# Substitutions in a nanobody modelled against a death-on-curing family toxin

The target is a bacterial death-on-curing family toxin from a type II toxin-antitoxin system.

Target sequence: MNAEQPEFLFREILDVLQERSLHLFGGLRGVRDDGLIHSALASAENALFYGGGDLFDVAAAYAFHLAQAQAFFDGNKRTAVAAMLVFLEGNGVHVSNTHDDAIYDAIIAFAERRMGKAELAAFLRQSAGQM

Starting nanobody, numbered sequentially along the chain: QVQLQESGGGLVQAGGSLRLSCAASGTFDFILYMGWYRQAPGKEREFVAAINLFGRTNYADSVKGRFTISRDNAKNTVYLQMNSLKPEDTAVYYCAVRLIIFRDITIEAYWGQGTQVTVSS

A model of the two together, with the target as the first chain:
Amino acid sequence: MNAEQPEFLFREILDVLQERSLHLFGGLRGVRDDGLIHSALASAENALFYGGGDLFDVAAAYAFHLAQAQAFFDGNKRTAVAAMLVFLEGNGVHVSNTHDDAIYDAIIAFAERRMGKAELAAFLRQSAGQM
Amino acid sequence: QVQLQESGGGLVQAGGSLRLSCAASGTFDFILYMGWYRQAPGKEREFVAAINLFGRTNYADSVKGRFTISRDNAKNTVYLQMNSLKPEDTAVYYCAVRLIIFRDITIEAYWGQGTQVTVSS
Repeated sequence: MNAEQPEFLFREILDVLQERSLHLFGGLRGVRDDGLIHSALASAENALFYGGGDLFDVAAAYAFHLAQAQAFFDGNKRTAVAAMLVFLEGNGVHVSNTHDDAIYDAIIAFAERRMGKAELAAFLRQSAGQM
Repeated sequence: QVQLQESGGGLVQAGGSLRLSCAASGTFDFILYMGWYRQAPGKEREFVAAINLFGRTNYADSVKGRFTISRDNAKNTVYLQMNSLKPEDTAVYYCAVRLIIFRDITIEAYWGQGTQVTVSS
């Protein structure tokens, strides 16, 4: 029996997430630099393959690298957070089903650079492990 | 609000086939998971099959090889093809969906009203 590796995000998912963000909040559609998107996706995968991380490390890496890359003209931070959640949920890791101020507060702290990639991963790990 | 509309249930003879459908509509941005559960009278609701956003499928052992789950992302619809039906497959089948509401970045779960499948000898 093969241990299944996680399903990683592919570019088309990010495009959908950015489009939804622009639909809801406005802004300029499009991509500033396509290579930055590919680099961010690769960096997140490397958290598993070369960084010795788990799914939560990969999820946090998505948020970190997509937000930092600013590869889209608008919607980068919200797209980054959404990508993080889509990755976890799509791989069967369920975070809270209700509005969770703790998750939102962690995302804000992360966006304001009061929380780093490793701390975000630890927060996600704890949040998924709680009943 | 999200609504799930199930269809395709009914009465069928043992050995027959049915195809269930469940279409999701309403205010949501992205479906993460769609699946089917069933509940026979006097029994607990049990998992049948699921398909995630990546297309990975999972089946209960009791239906493997007989049931096939698939989806149409453009229509936000999941299908359950049920072949070689047995009387023990008789149950109310419920559609279940997990999705993201992007405006609030929340993950929500919804259940359908259920559709009756009856398999006669």

All structures and effects on binding described here are computed predictions, and none is an experimental measurement.

## Trial 1: L53V

L53V, in CDR2, is computed to be favorable. Valine keeps leucine's hydrophobic contacts with the target's helical residues Ile13 and Val86, and the backbone of nanobody Phe28 gains a hydrogen bond to target Arg20. Since the shorter side chain reaches the same partners, it may simply fit the space more easily. This variant becomes the current lead.

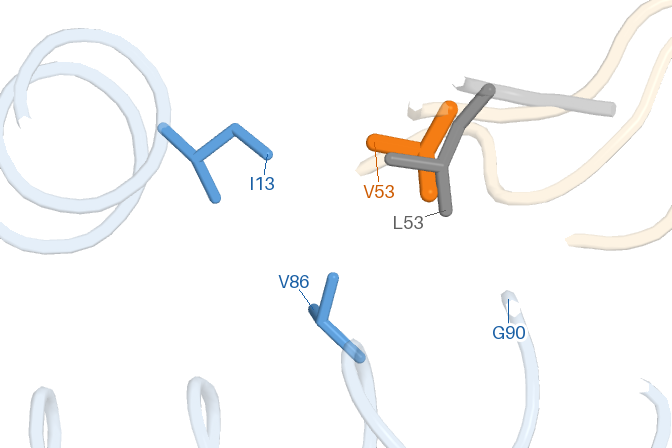
L53V beside target Ile13, Val86 and Gly90, with the old side chain gray, the new one orange and target residues blue. Each close-up shows one of several predicted models, with close polar atoms joined by dashes; the discussion ignores those that don't recur across predictions.

## Trial 2: F30Y and F54Y

Together, F30Y in CDR1 and F54Y in CDR2 are computed to be unfavorable. Tyr30 retains the contacts with target Val16, Leu17 and Val86, while Tyr54 adds target Phe10 and a hydrogen bond to the Glu7 backbone. However, nanobody Asp29 loses its salt bridge to target Arg20, and Val53 loses target Ile13. A hydroxyl may be costly to bury in these largely nonpolar surroundings, but neither substitution can be singled out. Both are dropped.

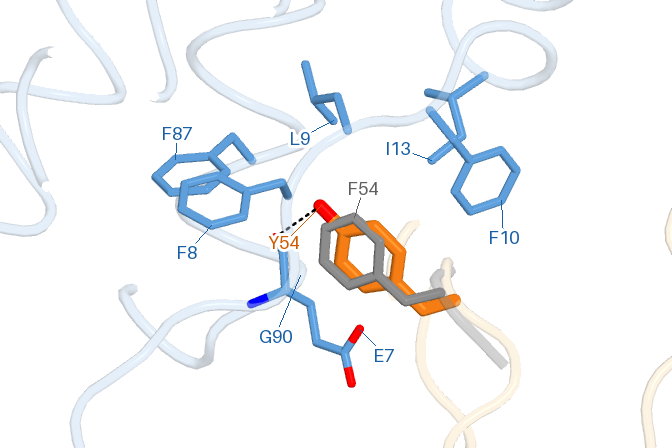
F54Y with target Glu7, Phe8, Leu9, Phe10, Ile13, Phe87 and Gly90.

## Trial 3: D29F and D104N

Combining D29F in CDR1 with D104N in CDR3 is computed to be roughly neutral. Nanobody position 29 gives up its salt bridge and backbone hydrogen bond to target Arg20, and the new ring rests against Arg20, Ser21, Arg78 and Ala82. Position 104 makes no persistent target contact with either residue. The added packing may offset the lost polar interactions, and the current lead is unchanged.

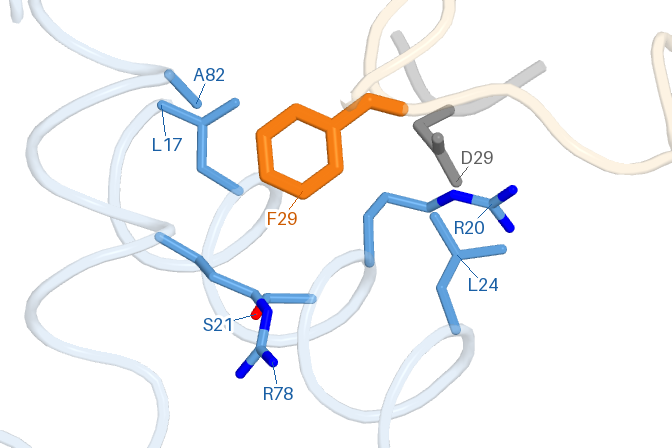
D29F with target Leu17, Arg20, Ser21, Leu24, Arg78 and Ala82.

## Trial 4: V53I

Lengthening the CDR2 valine with V53I is computed to be unfavorable. Ile53 still meets target Val86 but no longer Ile13, although nanobody Phe54 picks up target Phe10. Valine now outperforms both leucine and isoleucine, which suggests that this site has little room for an extra carbon. Val53 stays.

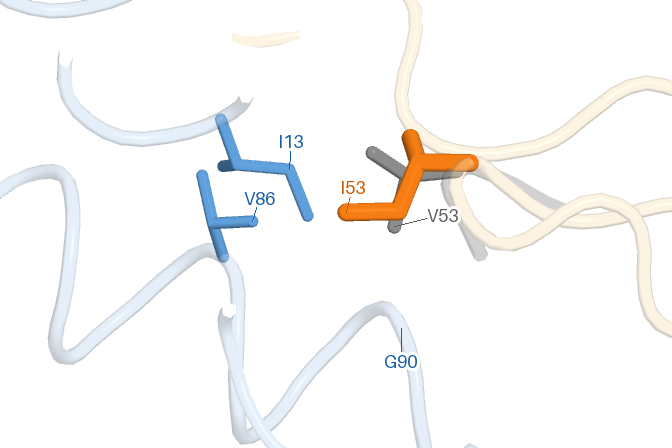
V53I with target Ile13, Val86 and Gly90.

## Trial 5: I105F

The CDR3 substitution I105F is computed to be favorable. Isoleucine only grazes the target's helical residues Arg78, Val81, Leu85 and Ile107, whereas phenylalanine lies firmly against all of them and also Ala82. The broad ring appears to fill an underused hydrophobic patch, outweighing the contacts that CDR2 loses with target Phe8 and Ile13. Phe105 joins Val53 in the current lead.

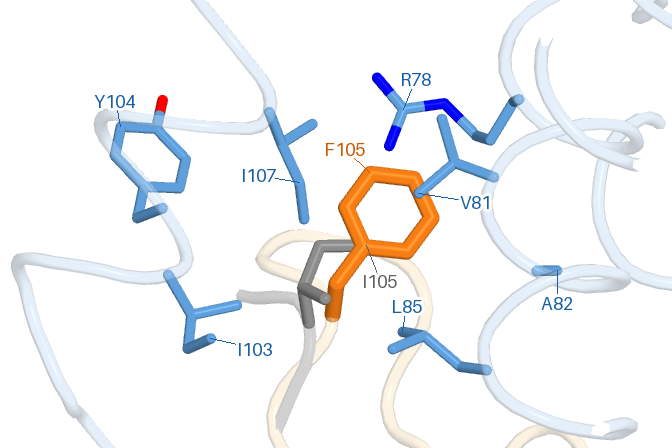
I105F with target Arg78, Val81, Ala82, Leu85, Ile103, Tyr104 and Ile107.

## Trial 6: F54H

In CDR2, F54H is computed to be unfavorable. Histidine keeps the target loop residues Glu7 and Leu9 and gains Phe10, but loses helical Ile13 and Gly90. The smaller, more polar ring probably bridges the loop and helices less well than phenylalanine does. Nanobody Phe105 also loses target Ala82, and the substitution is not kept.

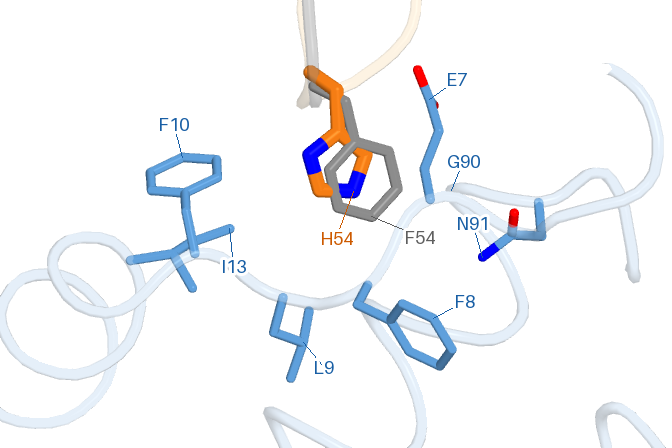
F54H with target Glu7, Phe8, Leu9, Phe10, Ile13, Gly90 and Asn91.

## Trial 7: I100L and I107V

The CDR3 pair I100L and I107V is computed to be favorable. Leu100 settles against target Ala82 and Leu85, which isoleucine only brushes, and nanobody Val107 preserves the contact with target Glu89. In CDR1, Phe28 now meets target His23 and Leu24, while the hydrogen bond and salt bridge to Arg20 disappear. Leucine's more distant branch point may suit the helix surface, but the gain belongs to the pair. Both substitutions enter the current lead.

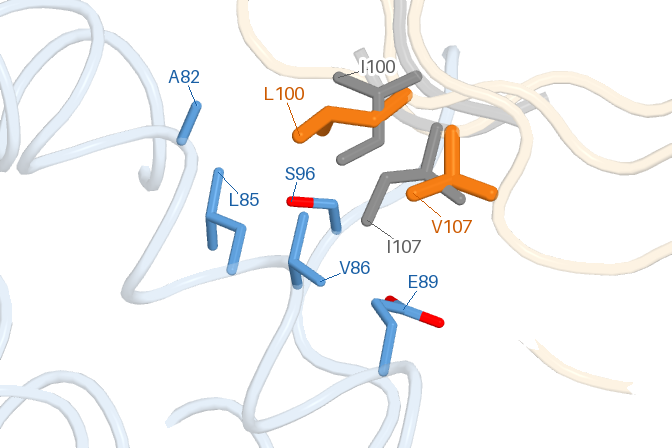
I100L and I107V with target Ala82, Leu85, Val86, Glu89 and Ser96.

## Trial 8: D104Y

D104Y, also in CDR3, is computed to be unfavorable. Like the aspartate, the new tyrosine makes only glancing contact with the target's own Tyr104, so its bulk adds no useful packing. Nanobody Phe28 loses target His23 and Leu24, and Val53 loses target Ile13, but the local contacts do not explain these shifts. Asp104 is retained.

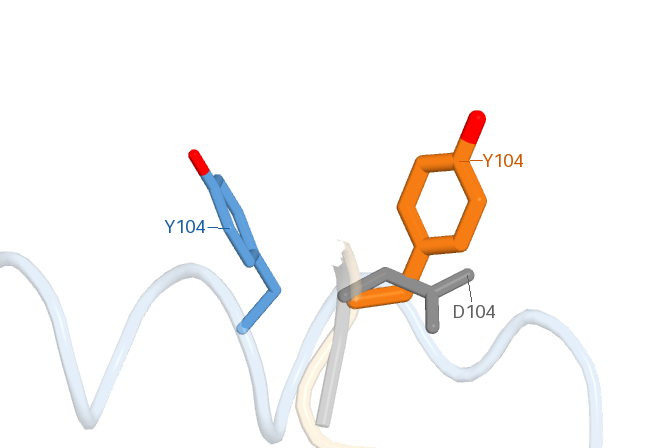
Nanobody D104Y beside target Tyr104.

## Trial 9: F28I and D29F

Little net change is computed for the CDR1 pair F28I and D29F. Ile28 keeps target His23 and exchanges Leu24 for Arg20. Phe29 forms a backbone hydrogen bond to Arg20, an interaction that needs no particular side chain. Meanwhile, nanobody Phe102 loses target Leu24 and Phe25. The gains and losses seem to balance, and the current lead stands.

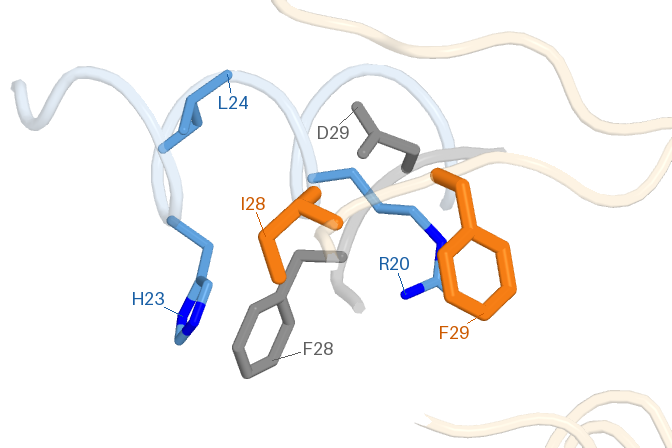
F28I and D29F with target Arg20, His23 and Leu24.

## Trial 10: F102K

F102K in CDR3 is computed to be strongly unfavorable. Phe102 nestles among the target's helical residues Leu17, Arg20, Ser21, Leu24, Phe25 and Ala82. With lysine, no reliable binding arrangement is predicted, so new contacts cannot be described. Replacing the ring with a flexible, positive side chain in a largely hydrophobic site bordered by arginine plausibly removes an anchor. Phe102 is kept.

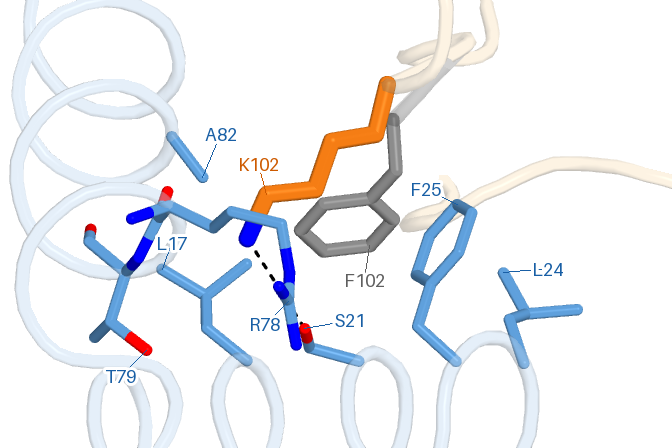
F102K with target Leu17, Ser21, Leu24, Phe25, Arg78, Thr79 and Ala82.

## Trial 11: F54I and R56L

Introducing F54I and R56L together in CDR2 is computed to be strongly unfavorable. Ile54 touches target Phe10 and Ile13 but gives up Glu7, Leu9 and Gly90. Leu56 remains beside target Glu7 but cannot form arginine's salt bridge, and nanobody Val53 loses target Val86. Lost aromatic surface and lost charge pairing may both contribute, in unknown proportions. Neither substitution is carried forward.

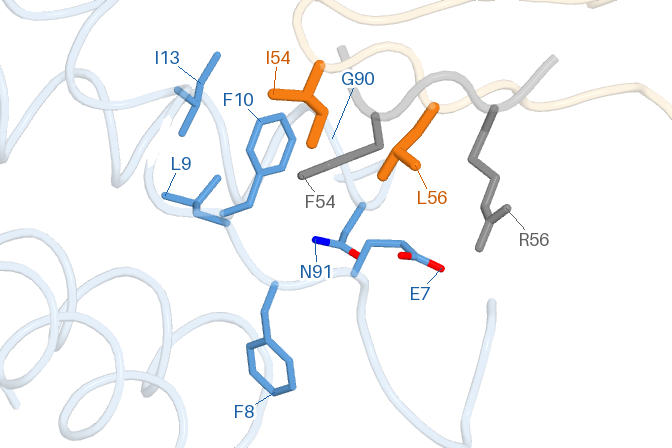
F54I and R56L with target Glu7, Phe8, Leu9, Phe10, Ile13, Gly90 and Asn91.

## Trial 12: L100W

Enlarging the CDR3 leucine with L100W is computed to be strongly unfavorable. Tryptophan contacts the same target residues, Ala82 and Leu85. Nearby, nanobody Phe105 loses target Ala82 and gains target Tyr104, while Phe28 loses target His23 and Leu24. The bulky indole may crowd its neighbors without reaching new partners. Leu100 remains.

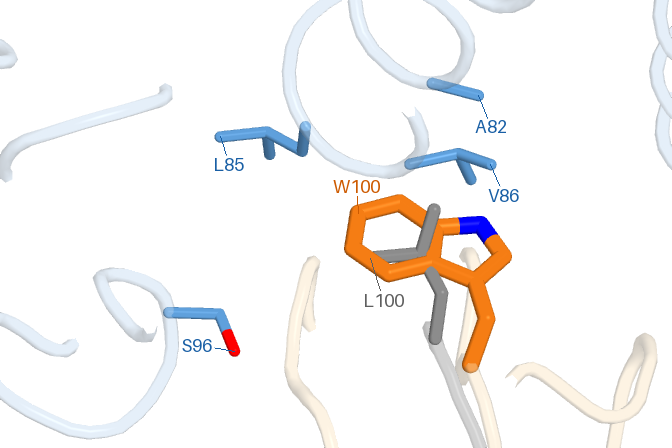
L100W with target Ala82, Leu85, Val86 and Ser96.

## Trial 13: F105S

At CDR3 position 105, F105S is computed to be unfavorable. Serine makes only marginal contact with target Val81, Leu85 and Ile103, losing the ring's extensive packing and the backbone hydrogen bond to target Ser96. As with the earlier isoleucine, the smaller side chain appears to leave the hydrophobic patch underfilled. The current lead keeps Phe105.

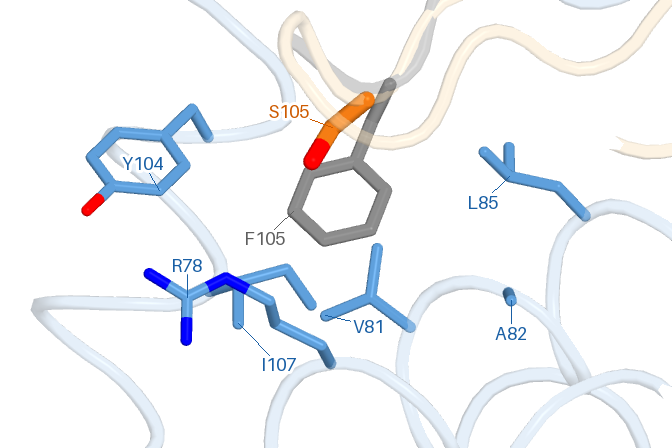
F105S with target Arg78, Val81, Ala82, Leu85, Tyr104 and Ile107.

## Trial 14: F28G and D29F

In CDR1, F28G with D29F is computed to be about neutral. Gly28 loses target His23 and scarcely reaches Leu24. Target Arg20 gains hydrogen bonds from the Phe29 backbone and from nanobody framework residues Asn73 and Asn76, which may compensate. The Phe28 ring thus seems dispensable, at least alongside Phe29. The pair is not adopted.

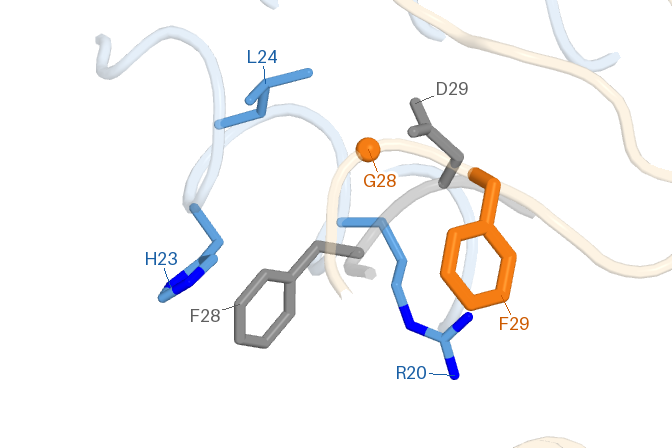
F28G and D29F with target Arg20, His23 and Leu24.

## Trial 15: R56K

The conservative CDR2 substitution R56K is computed to make essentially no difference. Lysine keeps the positive charge but sits only loosely beside target Glu7, without arginine's salt bridge. That specific bridge therefore appears nonessential, although general charge attraction may still help. Arg56 stays in the current lead.

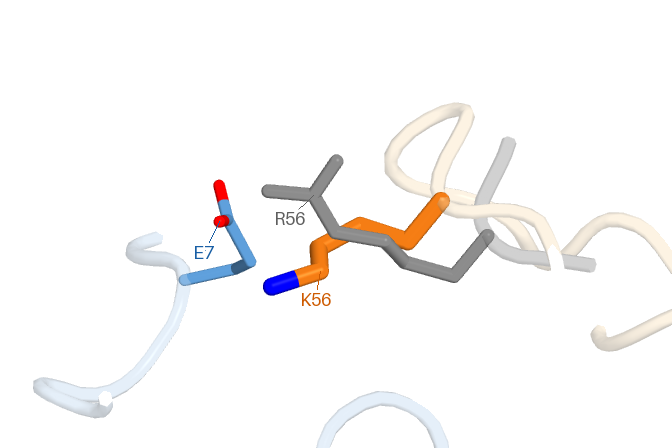
R56K beside target Glu7.

## Trial 16: F54H

Tested again in a lead that now includes Leu100 and Val107, F54H is computed to be strongly unfavorable. Histidine once more trades target Ile13 and Gly90 for Phe10, and neighboring Val53 also loses Ile13. A new hydrogen bond from nanobody Asn52 to target Glu7 does not make up the deficit. The repeated result supports a preference for a nonpolar ring, and Phe54 is retained.

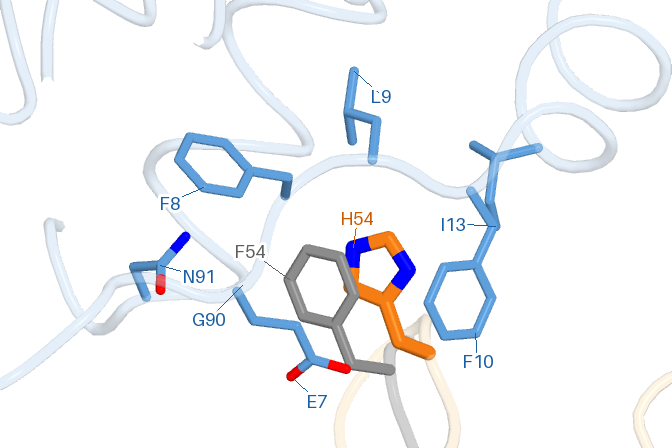
F54H with target Glu7, Phe8, Leu9, Phe10, Ile13, Gly90 and Asn91.

## Trial 17: F105Q and V107I

The CDR3 combination of F105Q and V107I is computed to be strongly unfavorable. Gln105 hydrogen-bonds to the backbone of target Arg78 and keeps Val81, but loses target Ala82, Leu85 and Ile107. Nanobody Ile107 contacts target Glu89 just as valine does. Loss of the ring is a plausible cause, consistent with F105S, although the two substitutions are not separated. Both are discarded.

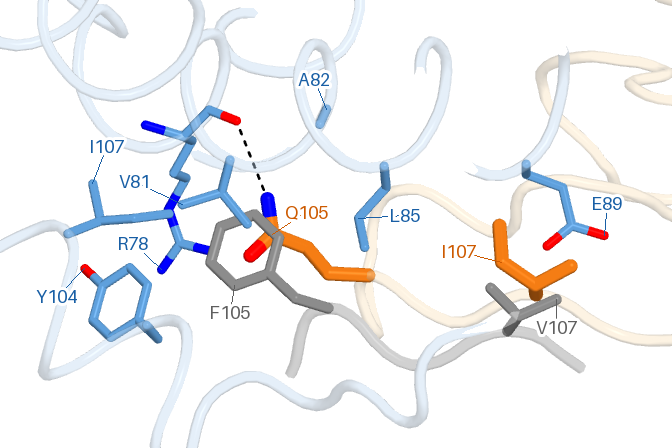
F105Q and V107I with target Arg78, Val81, Ala82, Leu85, Glu89, Tyr104 and Ile107.

## Final design and target preferences

The best design overall comes from trial 7 and carries L53V, I100L, I105F and I107V. It is computed to be much more favorable than the starting nanobody, with moderate confidence in the modelled interface.

Final sequence: QVQLQESGGGLVQAGGSLRLSCAASGTFDFILYMGWYRQAPGKEREFVAAINVFGRTNYADSVKGRFTISRDNAKNTVYLQMNSLKPEDTAVYYCAVRLLIFRDFTVEAYWGQGTQVTVSS

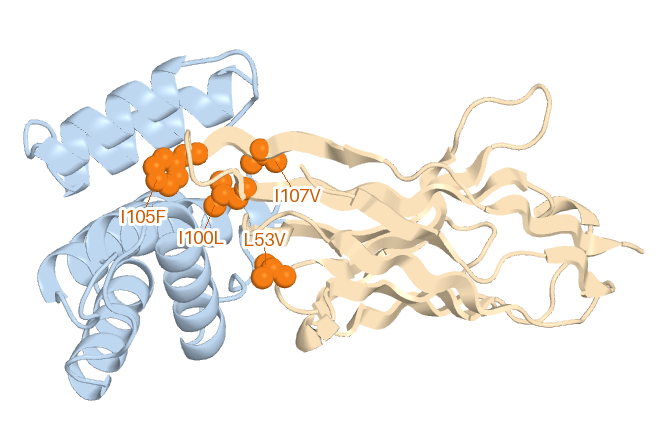
The final complex, with the target pale blue, the nanobody pale orange and side chains that differ from the start as orange spheres.

The predictions favor a mainly hydrophobic interface built around phenylalanines. Nanobody Phe102 occupies the site formed by target Leu17, Leu24, Phe25 and Ala82. Phe105 covers target Val81, Ala82, Leu85 and Ile107, and Phe54 spans from the target's Glu7–Leu9 loop to Ile13 and Gly90. Aliphatic positions call for a close size match, with valine at nanobody position 53 and leucine at 100, the latter favored in combination with Val107.

Nanobody Phe30 and Leu32 add nonpolar contact with target Val86, while Arg98 pairs with target Glu89 and Asn52 hydrogen-bonds to the Gly90 backbone, but none of these is tested alone. Positions 28 and 29 tolerate the paired changes tried, and position 56 accepts arginine or lysine.

The predictions argue against smaller, polar or charged replacements for the phenylalanines at 54, 102 and 105, even when a hydrogen bond is gained. They also disfavor extra bulk at 53 and 100, and tyrosine at nanobody position 104, where it finds little to contact.